# Fitting a nanobody to a bacterial NTF2 family protein

A proline sits within a helix of this bacterial nuclear transport factor 2 family protein, exposing its ring among nonpolar neighbors. The binding site spans this helix and a nearby strand bearing charged side chains.

Target sequence: MSIAVMLPVYLNQLSGGRTLNCCGLMHHDAEQYENGELFARGRNEALARQRSFREGITEFSASLLDSRIEGNSALLHVQYAWTAADGTRHCQPGIHLQRWEGRMIRREDFWVGEQYEARRSQYFPDPA

Starting nanobody sequence: EVQLVESGGGLVQAGGSLRLSCVASGITIDDAILAWYRQPPGNERDWVATIYGNIKLYADSVKGRFTVSRDNAKNTLYLQMNSLEPEDTATYYCWDYKNDIWGQGTLVTVSS

Structure prediction before any mutation:
């Protein structure tokens, strides 16, 4: 019930580029892991890292390419794009695994860069 | 007063298709969080799909076979069901999150 409603709220914020608001749906002590390494311990650190990333970039977008929901877990296949401070355009796909507890995210693992393709193949394989 | 009225249920053979409609009144659906649920005979109500703005989410059991959509001009939510299986037999309900209002349901029976 909760994830079926709160995940769309989260994704609406994400697709609108409002990634700071996405952090508002994390539990205060939630953890994020990037490519298997601790990225943020707690909502406040996650928010600070998101602010730091968003500082100096423009034209940020996020598009949901695919998703799966099982119980209180969500798998998200997202395409990110932004313009860096030097004007370079970046496109970065990512895989997110979120564990929800009630109406908020308790843990999020995401894979980008070198680990993206392995996780994409694992969680969102191409049709045979 | 907010009301949701489902229609389009019926008897269909396995492998067939069916489109359910949910006509809303008392709300505007273009920014609403709306969902389809189903209740198989003798079982609990299960989530099927949610739509919110451009976001569409599906339960794994129906992904790739069912499509949720809306027509804002008709204030109507749809569930297109393809490749139906006997396990899809249930009463289907639409639900509005904000007002916590359910429709009366429409029965879908999928025969072998």
């Amino acid at each position: 019930m909760s994830i079926a409603v709160m995940l769309p709220v989260y994704l609406n914020q994400l697709s609108g580029g409002r990634t700071l608001n996405c952090c508002g749906l994390m539990h205060h002590d939630a953890e994020q892991y990037e490519n298997g390494e601790l990225f943020a311990r707690g909502r406040n650190e996650a928010l600070a890292r998101q602010r730091s990333f968003r500082e100096g970039i423009t034209e940020f977008s996020a598009s949901l390419l695919d998703s799966r929901i099982e119980g209180n877990s969500a798998l998200l296949h997202v395409q990110y794009a932004w313009t860096a401070a030097d004007g370079t355009r970046h496109c970065q796909p990512g895989i997110h695994l979120q564990r929800w507890e009630g109406r908020m995210i308790r843990r999020e693992d995401f894979w980008v860069g070198e680990q993206y393709e392995a996780r994409r193949s694992q969680y969102f394989p191409d049709p045979a | 007063e907010v009301q949701l009225v489902e229609s389009g249920g019926g008897l269909v053979q396995a492998g067939g298709s069916l489109r359910l409609s949910c006509v809303a009144s008392g709300i505007t659906i273009d920014d609403a969080i709306l969902a389809w649920y189903r209740q198989p005979p003798g079982n609990e109500r299960d989530w099927v799909a949610t739509i919110y703005g451009n976001i569409k989410l599906y339960a794994d059991s129906v992904k790739g076979r069912f499509t949720v959509s809306r027509d804002n001009a008709k204030n109507t939510l749809y569930l297109q069901m393809n490749s139906l299986e006997p396990e899809d037999t249930a009463t289907y309900y639409c639900w509005d999150y904000k007002n916590d209002i359910w429709g009366q349901g429409t029965l879908v029976t999928v025969s072998s």

All structures and effects on binding are computational predictions, not measurements. Residues are numbered sequentially along each chain, without an antibody numbering scheme.

At the start, the nanobody's CDR2 residues T50, Y52, I55 and L57 surround target P8, while I33, W95 and Y97 meet target V5. Framework residues D60 and K63 form salt bridges with target R68 and D66. Each design is compared with the parent sequence, the best so far.

## Design 1: A32L

The bottom line on A32L is improved predicted binding. Neither alanine nor the larger leucine at this CDR1 position touches the target consistently, so contacts do not explain the gain. L32 joins the parent sequence.

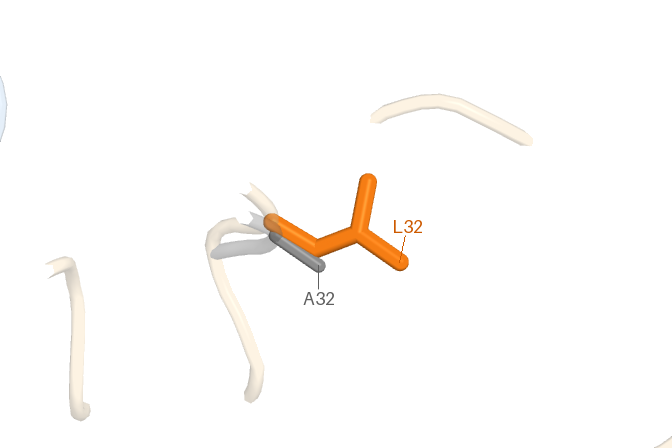
A32L, with no target residue near enough to draw; close-ups show old side chains in gray, new ones in orange and target residues in blue. Here and below, any dashes link polar atoms that lie close in one sampled model; the text counts only contacts that most of the models share.

## Design 2: Y97L

If the binder carries Y97L, it is predicted to bind far less strongly. In CDR3, tyrosine rests against target V5 and hydrogen-bonds to target R103. Leucine cannot form that side-chain bond, which may be why the model finds no reliable placement for the binder. Y97 stays.

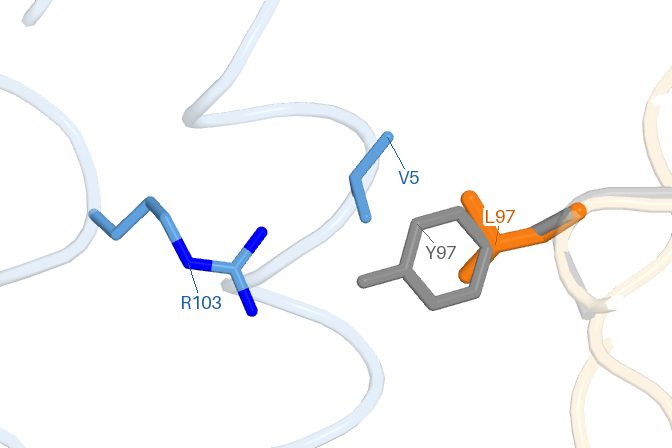
Y97L beside target V5 and R103.

## Design 3: Y52E

With Y52E present, the binder's modelled hold loosens greatly. The CDR2 tyrosine covers target P8, V9 and N12, whereas the glutamate variant has no dependable binding geometry. A charged carboxylate is probably a poor replacement for a ring on this largely nonpolar patch. Y52 is retained.

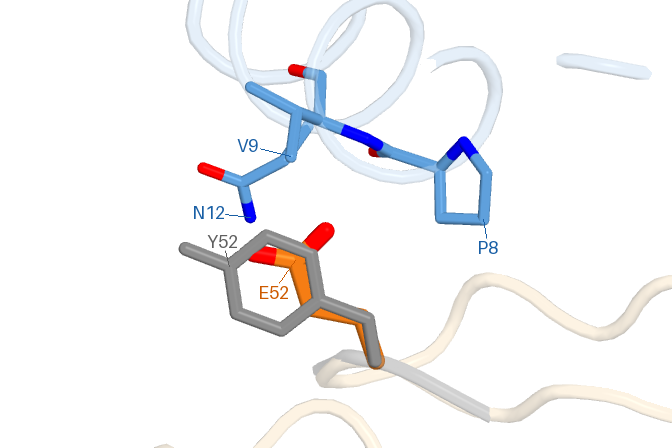
Y52E laid onto the earlier design's pose, with target P8, V9 and N12.

## Design 4: L57I

The result for L57I is much better predicted binding. In the parent sequence, this CDR2 leucine contacts target L7, P8, L11 and I69. Isoleucine gives up L11, reaches A4 and keeps the rest. The two side chains are isomers, so branching closer to the backbone probably gives a better fit between helix and strand. I57 is carried forward.

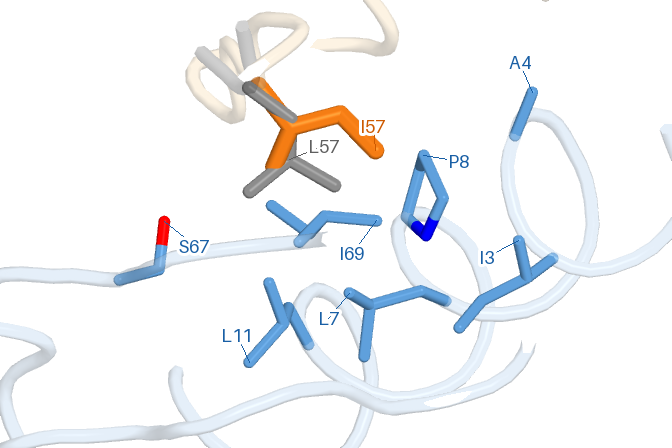
L57I among target A4, L7, P8, L11 and I69.

## Design 5: W95Y

If W95Y is introduced, the binder is expected to bind far more weakly. The CDR3 tryptophan lies against target V5, but tyrosine makes no lasting target contact, perhaps because its smaller ring falls short. The salt bridge from binder D60 to target R68 also disappears. W95 remains.

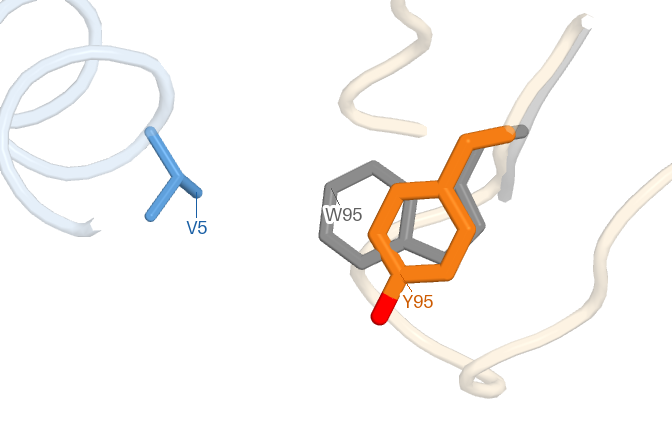
W95Y next to target V5.

## Design 6: I33V/I57L

With I33V/I57L, the predicted hold slackens sharply. In CDR1, valine only grazes target V5 and V9, where isoleucine sat against V5. Leucine at 57 keeps target L7 and P8 but loses A4 and I69, and the D60 bridge to target R68 breaks. The pair reverses a favorable substitution while shortening another side chain, so both may contribute. Neither is kept.

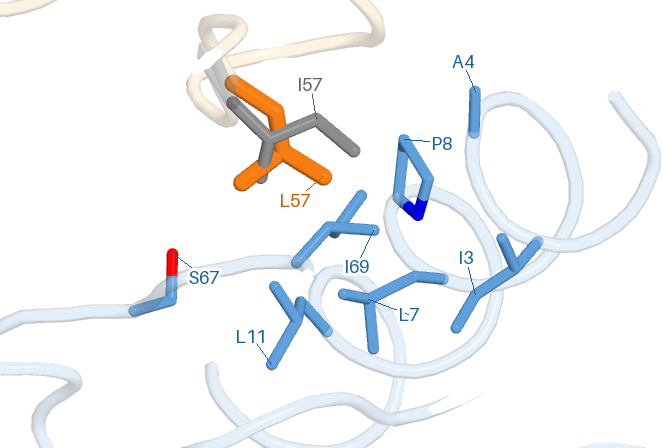
The I57L substitution of this pair, with target A4, L7, P8 and I69.

## Design 7: Y58L

The verdict on Y58L is much poorer predicted binding. This CDR2 tyrosine only brushes target I69, and leucine has no persistent contact. Binder D60 still touches target R68 but no longer forms the salt bridge. So small a direct contact hardly explains the loss, which suggests an indirect effect. The parent sequence stands.

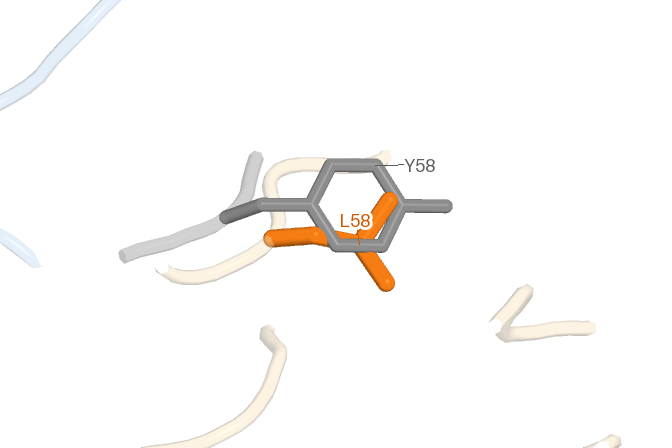
Y58L, with no target residue close enough to draw.

## Design 8: I33V

If the binder takes I33V alone, it is predicted to bind less strongly. Valine preserves the contact with target V5, yet the bridge between binder D60 and target R68 is lost again. Removing one carbon may shift how the binder sits. The penalty is milder than in design 6, implying that I57L added to that loss. I33 stays.

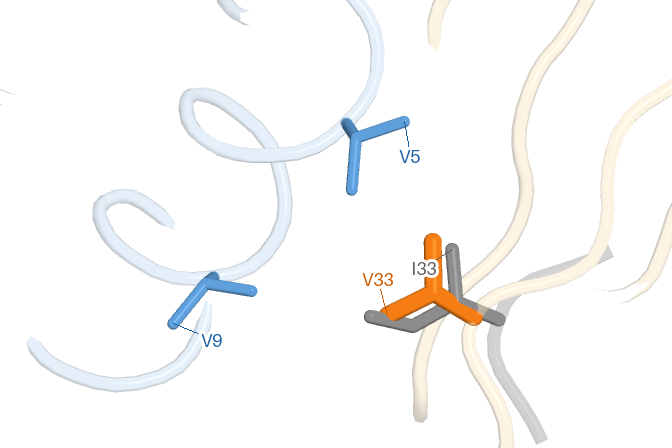
I33V near target V5 and V9.

## Design 9: Y52L

With Y52L in place, the computed hold weakens greatly. Tyrosine's contacts with target P8, V9 and N12 give way to an uncertain placement of the binder. Leucine is uncharged, so charge cannot be the whole problem at this position; a flat ring may matter. The substitution is dropped.

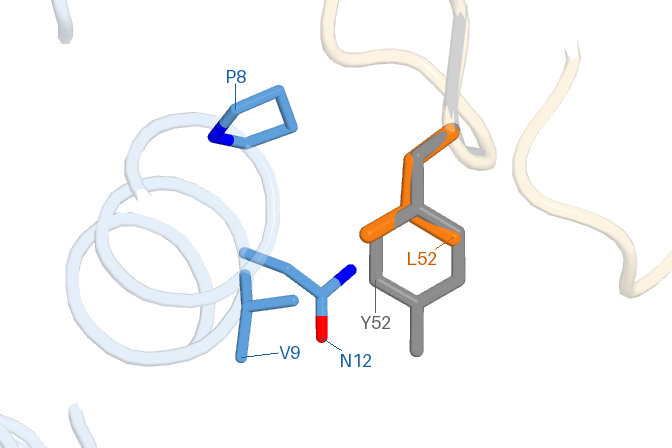
Y52L laid onto the earlier design's pose, with target P8, V9 and N12.

## Design 10: I33L/Y52F

The outcome of I33L/Y52F is far poorer predicted binding. The pair changes the branching next to target V5 and removes the hydroxyl from the ring over target P8, V9 and N12. Both substitutions are conservative, yet no trustworthy complex emerges. Their effects cannot be separated, and neither is adopted.

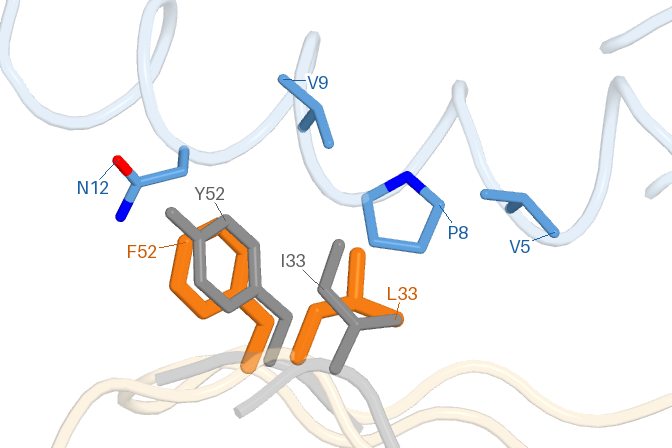
I33L/Y52F with target V5, P8, V9 and N12.

## Design 11: Y58R/Y97L

If Y58R/Y97L is applied, the binder is expected to bind much less strongly. The pair adds a charge near target I69 and removes the tyrosine that meets target V5 and R103, leaving the binder's position unresolved. Y97L alone had the same effect, so little can be inferred about R58. Both are discarded.

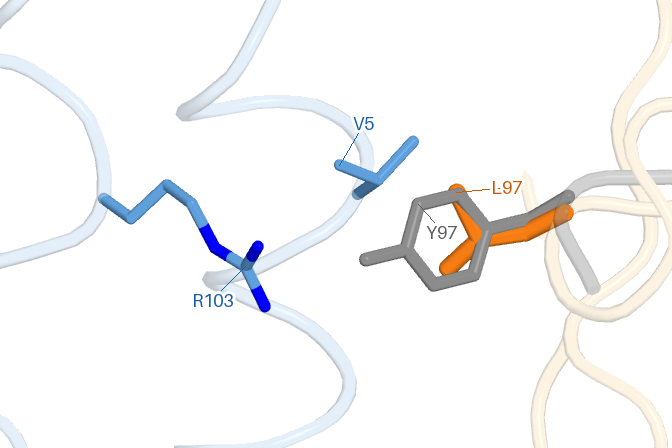
The Y97L substitution of this pair, beside target V5 and R103.

## Design 12: Y52H

With Y52H, the modelled hold loosens. Histidine keeps the contacts with target P8 and N12 but loses V9. The setback is smaller than with glutamate or leucine, consistent with a small aromatic ring doing part of tyrosine's job. Y52 remains.

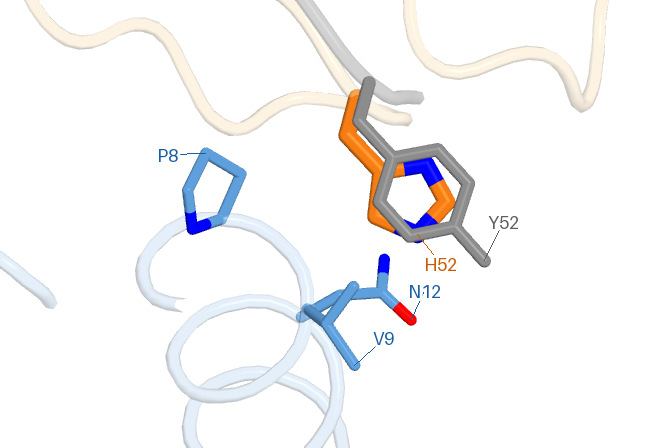
Y52H against target P8, V9 and N12.

## Design 13: T50S/Y58I

The net effect of T50S/Y58I is improved predicted binding. Serine preserves threonine's hydrogen bond to the backbone of target A4 but, lacking the methyl group, loses contact with P8. Isoleucine at 58 skims target I69 as tyrosine did, while binder I57 loses its contact with A4. These changes do not explain the gain, and neither substitution can be credited alone. Both enter the parent sequence.

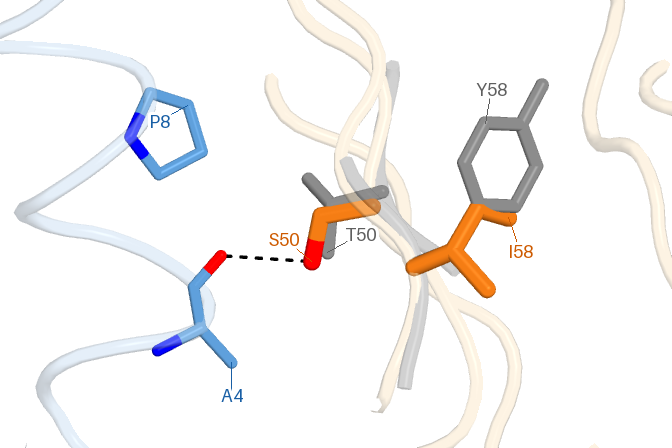
T50S/Y58I with target A4 and P8.

## Design 14: Y52E

If Y52E is made in the updated parent sequence, binding is again predicted to be far weaker. Without the ring over target P8, V9 and N12, the model cannot settle on a complex. The substitutions gained since design 3 do not compensate, and Y52 is kept.

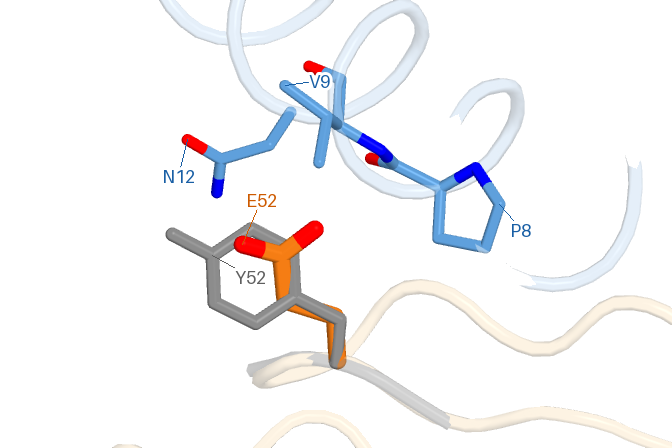
Y52E laid onto the earlier design's pose, beside target P8, V9 and N12.

## Design 15: S50H

With S50H present, the expected hold loosens drastically. Serine hydrogen-bonds to the backbone of target A4, whereas the histidine variant has no credible placement. Serine and threonine both fit here, so the imidazole ring is probably too bulky this close to the helix. S50 stays.

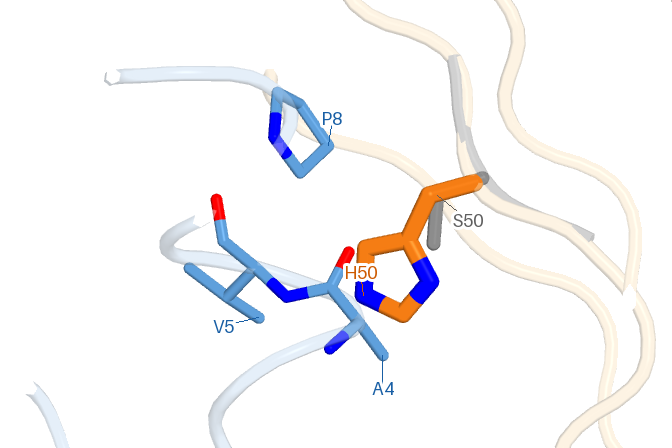
S50H laid onto the earlier design's pose, with target A4, V5 and P8.

## Design 16: Y52L/I55T

The bottom line on Y52L/I55T is much worse predicted binding. Besides removing the ring at 52, the pair puts a smaller, polar residue where CDR2's I55 meets target P8, L11 and N12. No reliable complex results. Y52L was already severely damaging alone, so the effect of T55 is unknown. The parent sequence is unchanged.

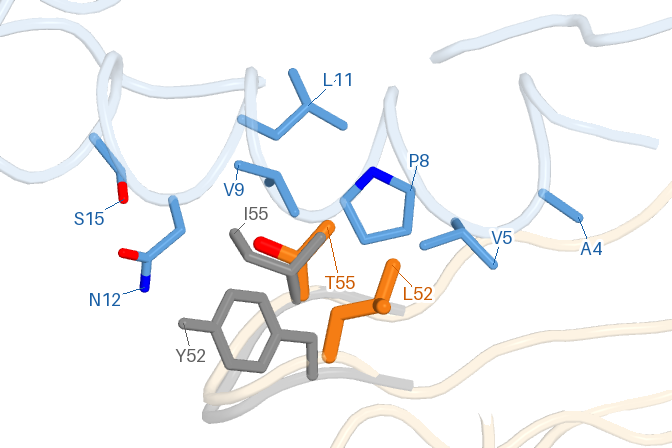
Y52L/I55T laid onto the earlier design's pose, with target P8, V9, L11 and N12.

## Design 17: Y97R

If the binder carries Y97R, it is predicted to bind less strongly. Arginine still lies against target V5, and binder I57 regains target A4. However, the hydrogen bond to target R103 is replaced by two positive charges in close proximity, which probably repel. Y97 is retained.

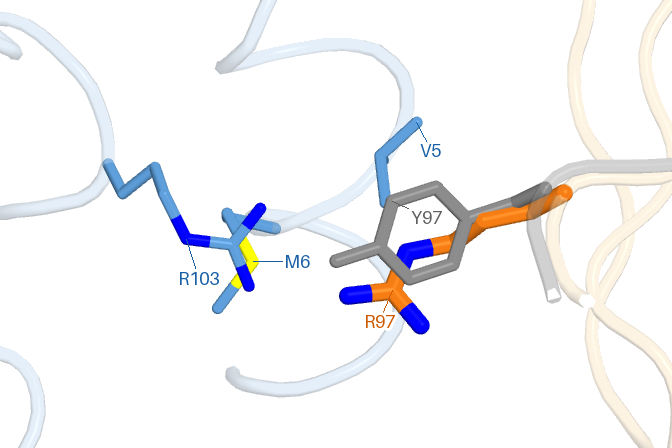
Y97R near target V5, M6 and R103.

## The resulting nanobody

Design 13 is the best overall, carrying A32L/T50S/L57I/Y58I. Its interface is modelled with confidence, and its predicted binding is far better than that of the starting nanobody.

Final sequence: EVQLVESGGGLVQAGGSLRLSCVASGITIDDLILAWYRQPPGNERDWVASIYGNIKIIADSVKGRFTVSRDNAKNTLYLQMNSLEPEDTATYYCWDYKNDIWGQGTLVTVSS

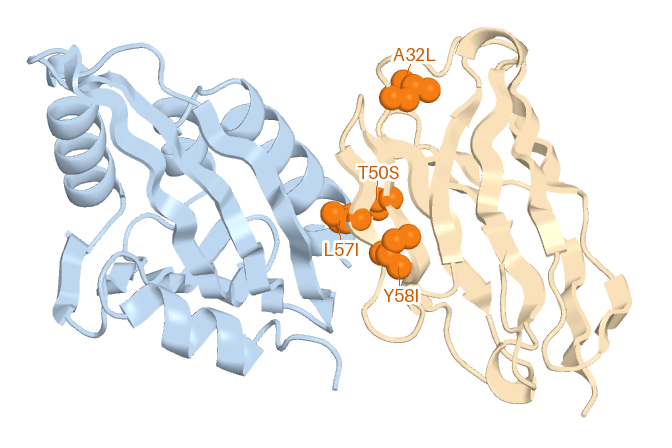
The final complex, with the target in pale blue, the binder in pale orange and side chains that differ from the start as orange spheres.

## What this target wants from a binder

The predictions favor close coverage of the target helix. Around target P8, they favor tyrosine at binder position 52, nonpolar I55 alongside it, and isoleucine rather than leucine at 57, reaching to target L7 and I69. Position 50 suits a small hydroxyl side chain that can hydrogen-bond to the backbone of target A4. Around target V5, the preferred residues are I33, W95 and Y97, the last also bonding to target R103.

In the framework, W47 covers target A4 and I69, while D60 and K63 pair with target R68 and D66. These positions were not varied, but every design seen to lose the D60 salt bridge has weaker predicted binding. L32 and, in combination with S50, I58 are favored for reasons the contacts do not reveal.

The predictions argue against replacing the ring at 52, adding bulk at 50, shrinking 33 or 95, using leucine at 58 or 97, and placing a positive charge beside target R103.